# Fitting a minibinder to a MoaD/ThiS family protein

How can one small binder suit a surface where oily side chains lie among charges, hydroxyls and exposed backbone? Covering a nonpolar patch is usually favorable, but covering a polar group takes away its water and calls for a replacement partner. This site on a MoaD/ThiS family protein poses both problems at once.

The target sequence is: MAMLIRYFAAASAATGIEEETLELERELTLGQLESLLGERHPGDAGSANRSTAGSGGPSGRIGGRRALSDVLTRCSFLRNGAATTDRSTVLAPTDSIDVLPPFAGG

The starting binder, 72 residues long, is: SIIIEVDFRGKTYRKEGENAMRTMAKLMQDILRKVEGVSEKDFLEIRNQIEKRYPKLKKKVEFFKKFLKELQ

This is the structural model for those sequences.
């Protein structure tokens, strides 16, 4: 069974994608989903190449993605298009989840 | 399907989708990607257009205000 995840704004920037599907066999809570997504998208914090000394110049920006877990702390979520605020909410494996961080001006 | 359309700085922005909240989020994201210097006043104008043009979306616009909190 597949859950559709859509990422907006800073969440899309953190993951590098606009959407993905998760293969799930059973229900999980919104809080459990947050943990799972954070593990899938650790950003530079989870990369061994982040320690690269290959760039000693003024700008060694070889990847600047934030960990999605940092972004998720401020996000709102839509479950099947409806606002979902309680992290203990049980999600079906076929639900559609939109990840909506605060929009920053820019 | 639903279509949401706003006019901003002489351009028309339009998105079509099956969910009002998602469509509004996509519309705002599109404006923010294409326009620099969107102020709090600009967000209020866009919000007011949506509420006026699409009164059925009033409750959903209330939720959408959370996305703008970072800019206040």
């Amino acid at each position: 069974m597949a859950m559709l995840i859509r990422y907006f704004a800073a969440a899309s920037a953190a993951t590098g994608i606009e959407e993905e599907t998760l293969e799930l066999e059973r229900e999980l809570t919104l809080g459990q989903l947050e943990s799972l997504l954070g593990e899938r998208h650790p950003g530079d914090a989870g990369s061994a190449n982040r320690s690269t000394a290959g760039s000693g110049g003024p700008s060694g920006r070889i990847g600047g993605r934030r960990a999605l877990s940092d972004v998720l702390t401020r996000c709102s979520f839509l479950r099947n298009g409806a606002a979902t605020t309680d992290r203990s909410t049980v999600l079906a494996p076929t639900d559609s989840i939109d990840v909506l961080p605060p929009f920053a001006g820019g | 399907s639903i279509i949401i359309e706003v006019d901003f700085r002489g351009k028309t922005y339009r998105k079509e989708g099956e969910n009002a909240m998602r469509t509004m989020a996509k519309l705002m994201q599109d404006i923010l990607r294409k326009v620099e210097g969107v102020s709090e006043k600009d967000f209020l104008e866009i919000r007011n257009q949506i509420e006026k043009r699409y009164p059925k979306l009033k409750k959903k616009v209330e939720f959408f205000k959370k996305f703008l909190k970072e800019l206040q």

All structures and changes in binding here are predictions, not measurements. Each step edits the binder and ranks the variant against the best design so far. At first that is the starting design, which cannot be placed reliably on the target.

## 1. Positions 25 and 66

Does p.Ala25Phe + p.Lys66Ala bring about stronger binding than that of the starting design? No, predicted binding is about the same, and neither edit is kept. The binder gains an aromatic ring in helix 1 and loses a charge in helix 3, but its placement stays uncertain, leaving no contacts to interpret.

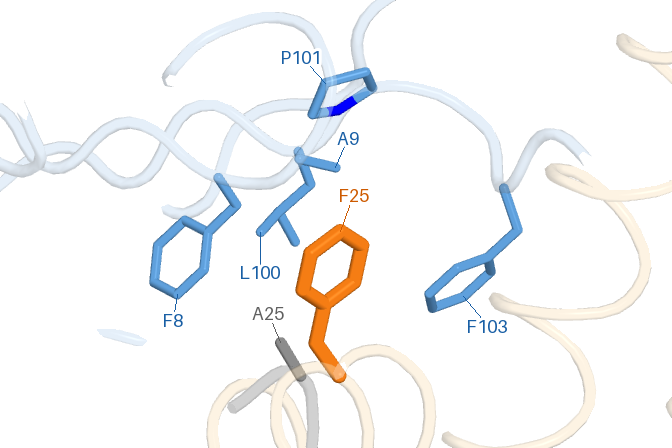
The p.Ala25Phe edit, with the old side chain in gray, the new one in orange, and target residues including Phe8, Leu100 and Phe103 in blue. The close-ups each come from a single predicted structure, whose polar contacts are dashed; a bond that most other predictions lack is treated as absent in the text.

## 2. Positions 25 and 33

Where does p.Ala25Leu + p.Arg33Lys stand relative to the starting design? It falls behind in predicted binding and is dropped. Both edits lie in helix 1, one adding bulk and the other exchanging positive side chains. Neither design docks convincingly, so the cause is unclear.

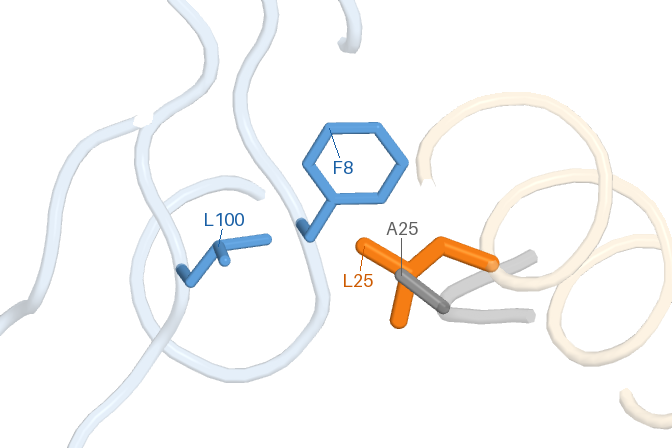
The p.Ala25Leu edit beside target Phe8 and Leu100.

## 3. Positions 26 and 40

If you try p.Lys26Tyr + p.Glu40Pro, what outcome do you anticipate? An improvement is predicted, and this becomes the best design so far.

The binder now takes a definite position. Its Tyr26, in helix 1, rests against target Phe8 and hydrogen-bonds to target Arg6, while its Pro40, in helix 2, just grazes target Gly106. Tyrosine plausibly suits this strand by offering a ring to the nonpolar neighbor and a hydroxyl to the charged one, which lysine could repel. Because the edits arrive together, however, neither can claim the gain alone.

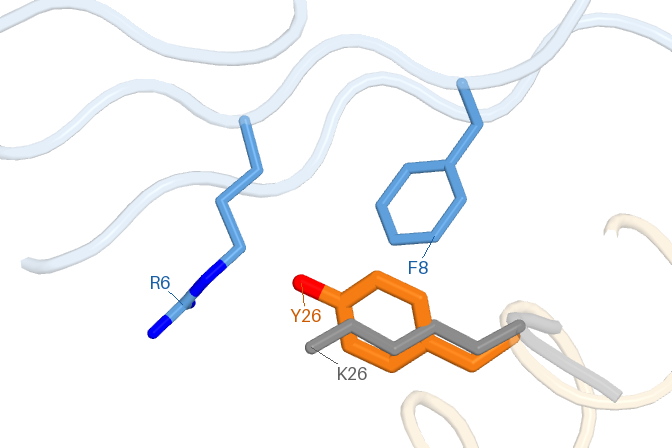
The p.Lys26Tyr edit beside target Arg6 and Phe8.

## 4. Positions 25 and 40

Would p.Ala25Met + p.Pro40Asn bind any differently from the best design so far? Yes, more weakly by prediction, so both edits are set aside. Binder Ala25 lies against target Phe8 and binder Pro40 near target Gly106, whereas the variant has no dependable placement. Methionine may crowd a close fit, or losing proline's rigidity may unsettle helix 2.

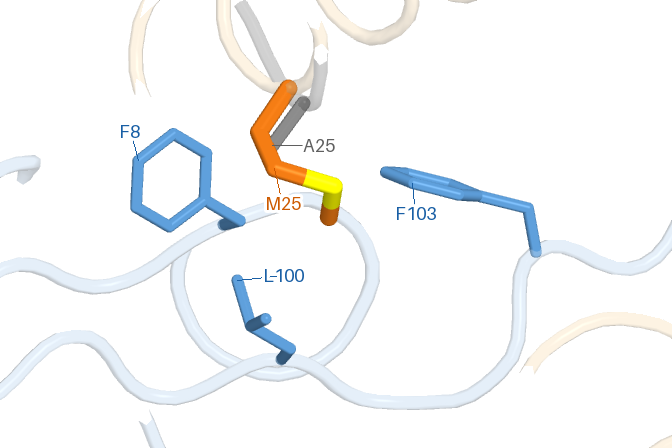
The p.Ala25Met edit with target Phe8, Leu100 and Phe103.

## 5. Positions 22 and 70

Does p.Arg22Leu + p.Glu70Asp strengthen binding? No, computed binding weakens, and the pair is discarded. Binder Arg22, in helix 1, forms a salt bridge with target Asp98 while lying close to the like charge of target Arg6. Binder Glu70, in helix 3, only brushes target Gly105. After the edits, the docking becomes uncertain. Leucine's inability to form the bridge is a likely cause, though the shorter acid could contribute.

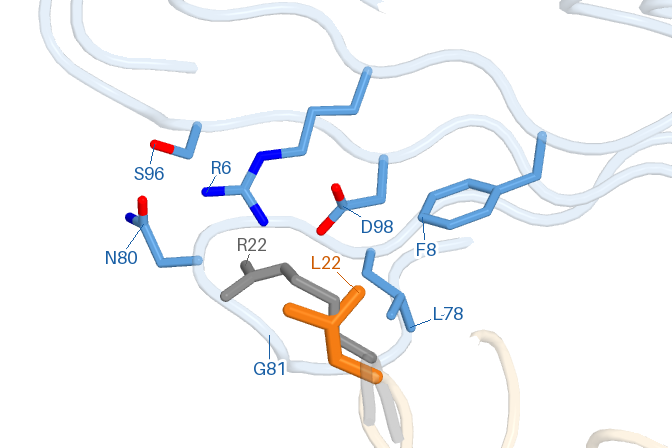
The p.Arg22Leu edit with target residues including Arg6 and Asp98.

## 6. Positions 33 and 40

Where does p.Arg33Lys + p.Pro40Lys stand against the best design so far? The two are level in predicted binding, so the edits are not adopted. Binder Lys33 keeps arginine's salt bridge to target Glu18, suggesting that either positive group can serve. Binder Lys40 leans on target Ala104 in place of proline's faint contact with Gly106, so proline is evidently not the only workable residue here.

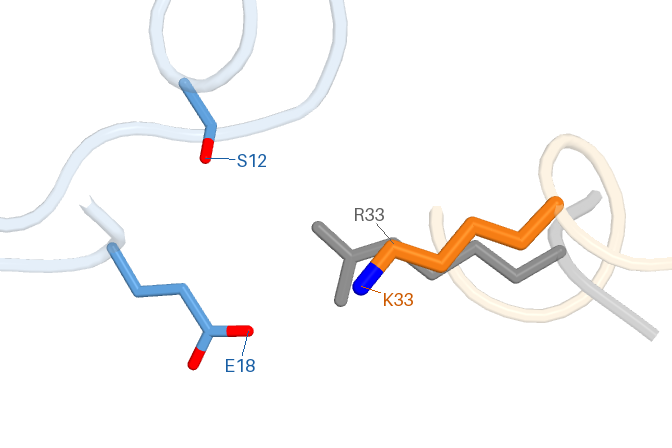
The p.Arg33Lys edit beside target Ser12 and Glu18.

## 7. Positions 43 and 67

What would you expect from p.Phe43Met + p.Phe67Leu? Modelled binding improves, and both edits are carried forward alongside Tyr26 and Pro40.

In helix 2, binder Phe43 lies against target Phe103 and Ala104, whereas methionine only skims Phe103. In helix 3, binder Phe67 meets target Ser76 and the stretch from Leu100 to Phe103, whereas leucine meets Ser76 and Ala83. The binder shifts, bringing its Leu71 against target Cys75 and Ser76. Replacing the rigid rings may let the helices settle better, although the share of each edit is unknown.

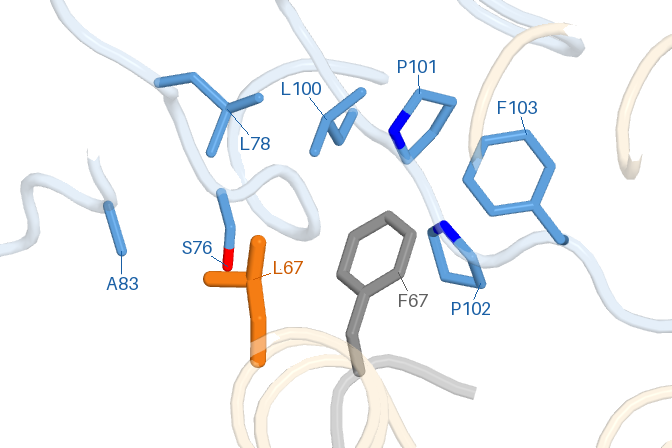
The p.Phe67Leu edit with target residues including Ser76, Ala83, Leu100 and Phe103.

## 8. Positions 22 and 71

Would p.Arg22Pro + p.Leu71Tyr change how the binder holds the target? Yes, it is predicted to bind far more weakly, and the edits are dropped. The variant has no reliable placement. Proline removes the charge that pairs with target Asp98 and may distort helix 1. Tyrosine might also fit poorly where binder Leu71 nestles among target Cys75, Ser76, Pro101 and Pro102.

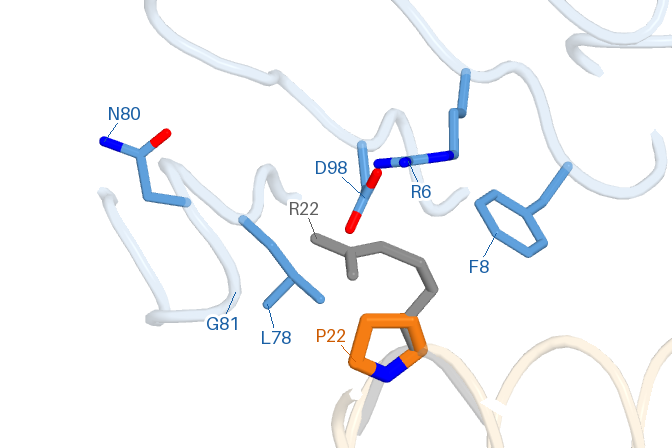
The p.Arg22Pro edit near target Arg6 and Asp98, with the variant laid onto the earlier design's pose.

## 9. Position 71

Does p.Leu71Trp bring about stronger binding? No, the prediction roughly matches the best design so far, and leucine stays. Tryptophan gives up leucine's contacts around target Cys75 and Pro102 and lies against target Phe103 and Ala104 instead. One patch of packing appears to substitute for another, with no net reward for the larger ring.

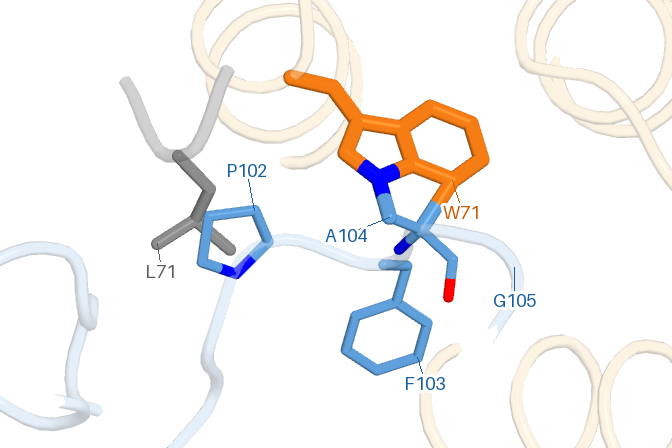
The p.Leu71Trp edit near target Pro102, Phe103 and Ala104, with the old binder laid onto the new pose.

## 10. Position 22

Where does p.Arg22Gln stand relative to the best design so far? It is far behind in computed binding, so arginine remains. This lone edit is enough to make the docking uncertain. Glutamine can donate hydrogen bonds, but it is shorter and neutral. The salt bridge with target Asp98 therefore seems worth more than any relief from repulsion by target Arg6.

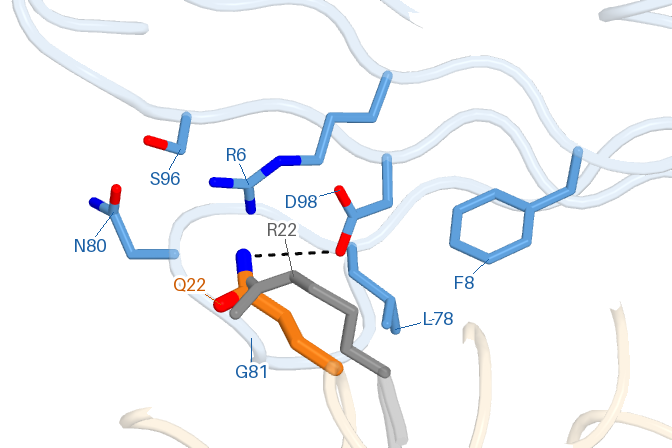
The p.Arg22Gln edit with target residues including Arg6, Leu78 and Asp98.

## 11. Position 29

If you try p.Gln29Thr, what do you anticipate? A decline is predicted, and the edit is not kept. Binder Gln29, in helix 1, rests on target Phe8 and hydrogen-bonds to the backbone of target Ala9. Threonine preserves the bond but loses the ring contact. Binder Leu68 picks up a contact with target Pro102, apparently too little to replace the packing that glutamine's length allows.

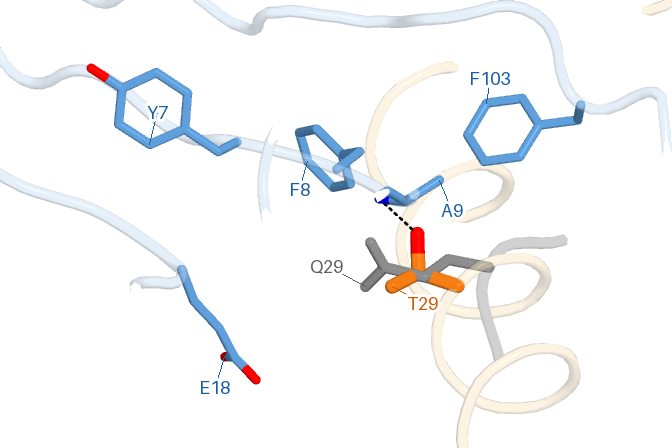
The p.Gln29Thr edit with target residues including Phe8 and Ala9.

## 12. Position 64

Would p.Phe64Ile leave binding any different? Yes, it is weaker in the model, so phenylalanine stays. Binder Phe64, in helix 3, makes only glancing contact with target Leu100 and Phe103, while isoleucine sits against target Ser76.

The whole binder also moves. Its Leu32 and Leu68 leave target Phe103, and its Leu67 leaves target Ser76. New packing of binder Arg33 against target Glu18 and binder Leu68 against target Pro102 seems not to compensate. A residue with little direct contact may still position its neighbors.

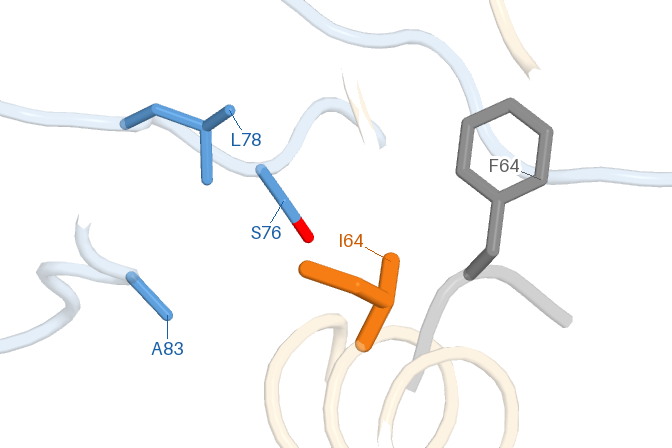
The p.Phe64Ile edit near target Ser76, Leu78 and Ala83, with the old binder laid onto the new pose.

## 13. Positions 29 and 33

Does p.Gln29Leu + p.Arg33Asn make binding stronger? No, predicted binding weakens greatly, and the pair is rejected. No trustworthy placement remains. Leucine's side chain cannot reproduce glutamine's hydrogen bond to the backbone of target Ala9. Short, neutral asparagine replaces an arginine that hydrogen-bonds to target Ser12 and pairs with target Glu18. Either loss, or both, could be responsible.

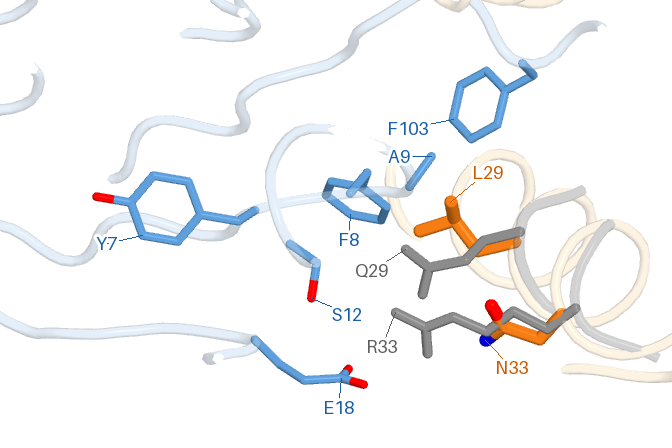
The p.Gln29Leu + p.Arg33Asn edits near target Phe8, Ala9, Ser12 and Glu18, with the variant laid onto the earlier design's pose.

## 14. Positions 22 and 26

Where would you place p.Arg22Tyr + p.Tyr26Ile against the best design so far? It lands far behind in predicted binding, and neither edit is retained. The docking again becomes doubtful. Tyrosine at binder position 22 offers no positive charge to target Asp98, and isoleucine at 26 removes the ring that lies against target Phe8. Their effects cannot be separated here.

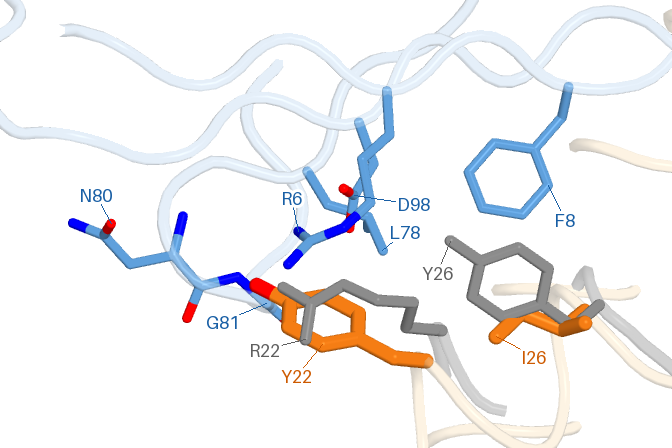
The p.Arg22Tyr + p.Tyr26Ile edits near target Arg6, Phe8 and Asp98, with the variant laid onto the earlier design's pose.

## 15. Position 22

What outcome would you expect from p.Arg22Ala? A large decline is computed, and the edit is dropped. Alanine suits a helix and is unlikely to clash, yet the binder loses its defined position. This points to the loss of arginine's charge and reach toward target Asp98 as the cause.

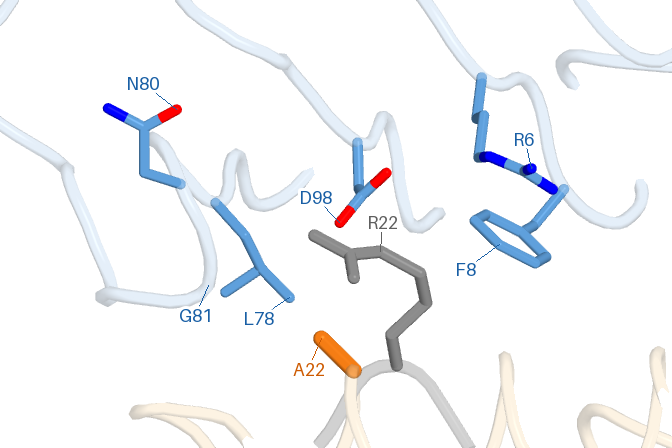
The p.Arg22Ala edit with target residues including Arg6, Phe8 and Asp98.

## 16. Positions 22 and 68

Would p.Arg22Lys + p.Leu68Phe bind any differently? Yes, far more weakly by prediction, so the best design so far stands. The variant cannot be docked with confidence. Lysine keeps the charge but lacks arginine's flat guanidinium group, which may matter beside target Asp98. However, enlarging binder Leu68, which touches target Phe103 from helix 3, could also do the damage.

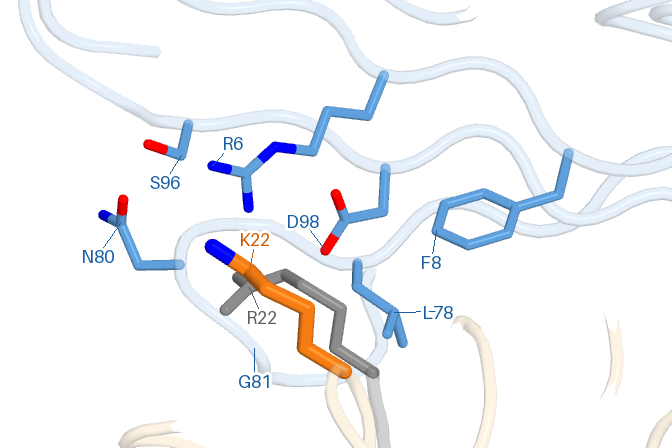
The p.Arg22Lys edit with target residues including Arg6, Ser96 and Asp98.

## 17. Position 67

Does p.Leu67Arg bring about stronger binding than that of the best design so far? Yes, much stronger binding is predicted, and the edit is kept.

Binder Leu67 simply rests against target Ser76 and Ala83. Arginine hydrogen-bonds to target Ser76 and to the backbone of target Arg74, so a long hydrogen-bond donor appears to suit this polar spot better than a hydrocarbon does.

Other contacts rearrange and may contribute. Binder Arg47 gains a hydrogen bond to the backbone of target Pro102, while binder Met43 and Phe63 meet target Ala104 and Ser76, respectively. In exchange, binder Leu68 leaves target Phe103, and binder Leu71 leaves target Cys75 and Ser76.

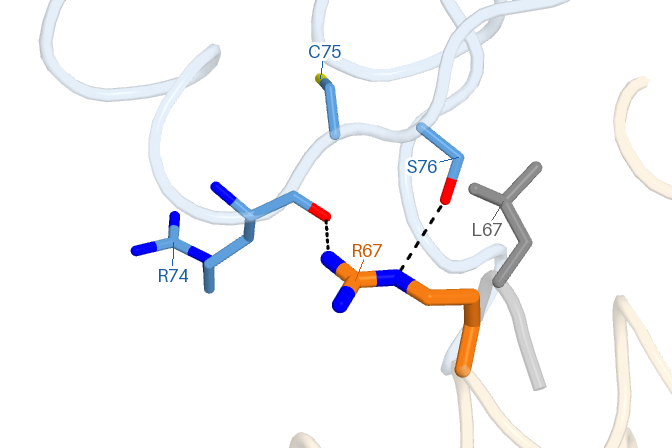
The p.Leu67Arg edit near target Arg74, Cys75 and Ser76, with the old binder laid onto the new pose.

## What this target wants from a binder

The best design overall carries p.Lys26Tyr + p.Glu40Pro + p.Phe43Met + p.Phe67Arg. Its predicted binding is far better than that of the start, and its interface is modelled with confidence.

Its sequence is: SIIIEVDFRGKTYRKEGENAMRTMAYLMQDILRKVEGVSPKDMLEIRNQIEKRYPKLKKKVEFFKKRLKELQ

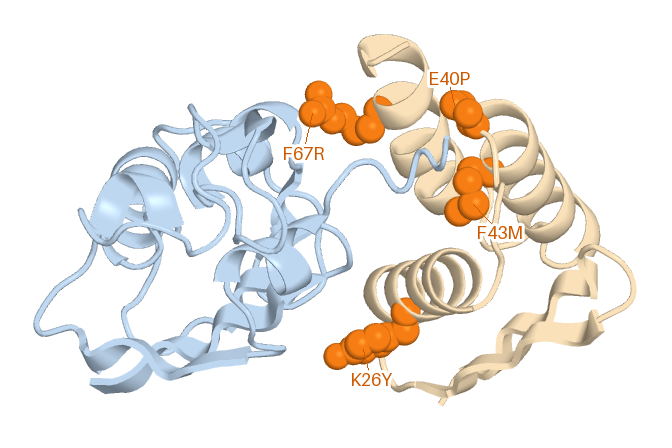
The whole final complex, with the target in pale blue, the binder in pale orange, and side chains that differ from the start as orange spheres.

On binder helix 1, the predictions favor positive charges flanking a largely nonpolar center. Arg22 pairs with target Asp98, and arginine or lysine at 33 pairs with target Glu18. Between them, the binder's small Ala25, aromatic Tyr26 and long, polar Gln29 cover target Phe8, with Gln29 also bonding to the target backbone. Binder Met28 and Leu32 cover target Phe103.

On helices 2 and 3, they favor nonpolar packing combined with long hydrogen-bond donors. Binder Pro40, Met43 and Leu68 gather around target Ala104, and binder Phe64 meets target Leu100. Binder Arg47 bonds to the backbone of target Pro102 and Phe103. Binder Arg67, the clearest single gain, engages target Ser76 and the backbone of Arg74.

The predictions argue against replacing binder Arg22, shortening Gln29 to threonine, or exchanging Phe64 for isoleucine. Extra bulk at binder positions 25, 68 and 71 brings no predicted benefit in the variants tried, though most of those carry a second edit.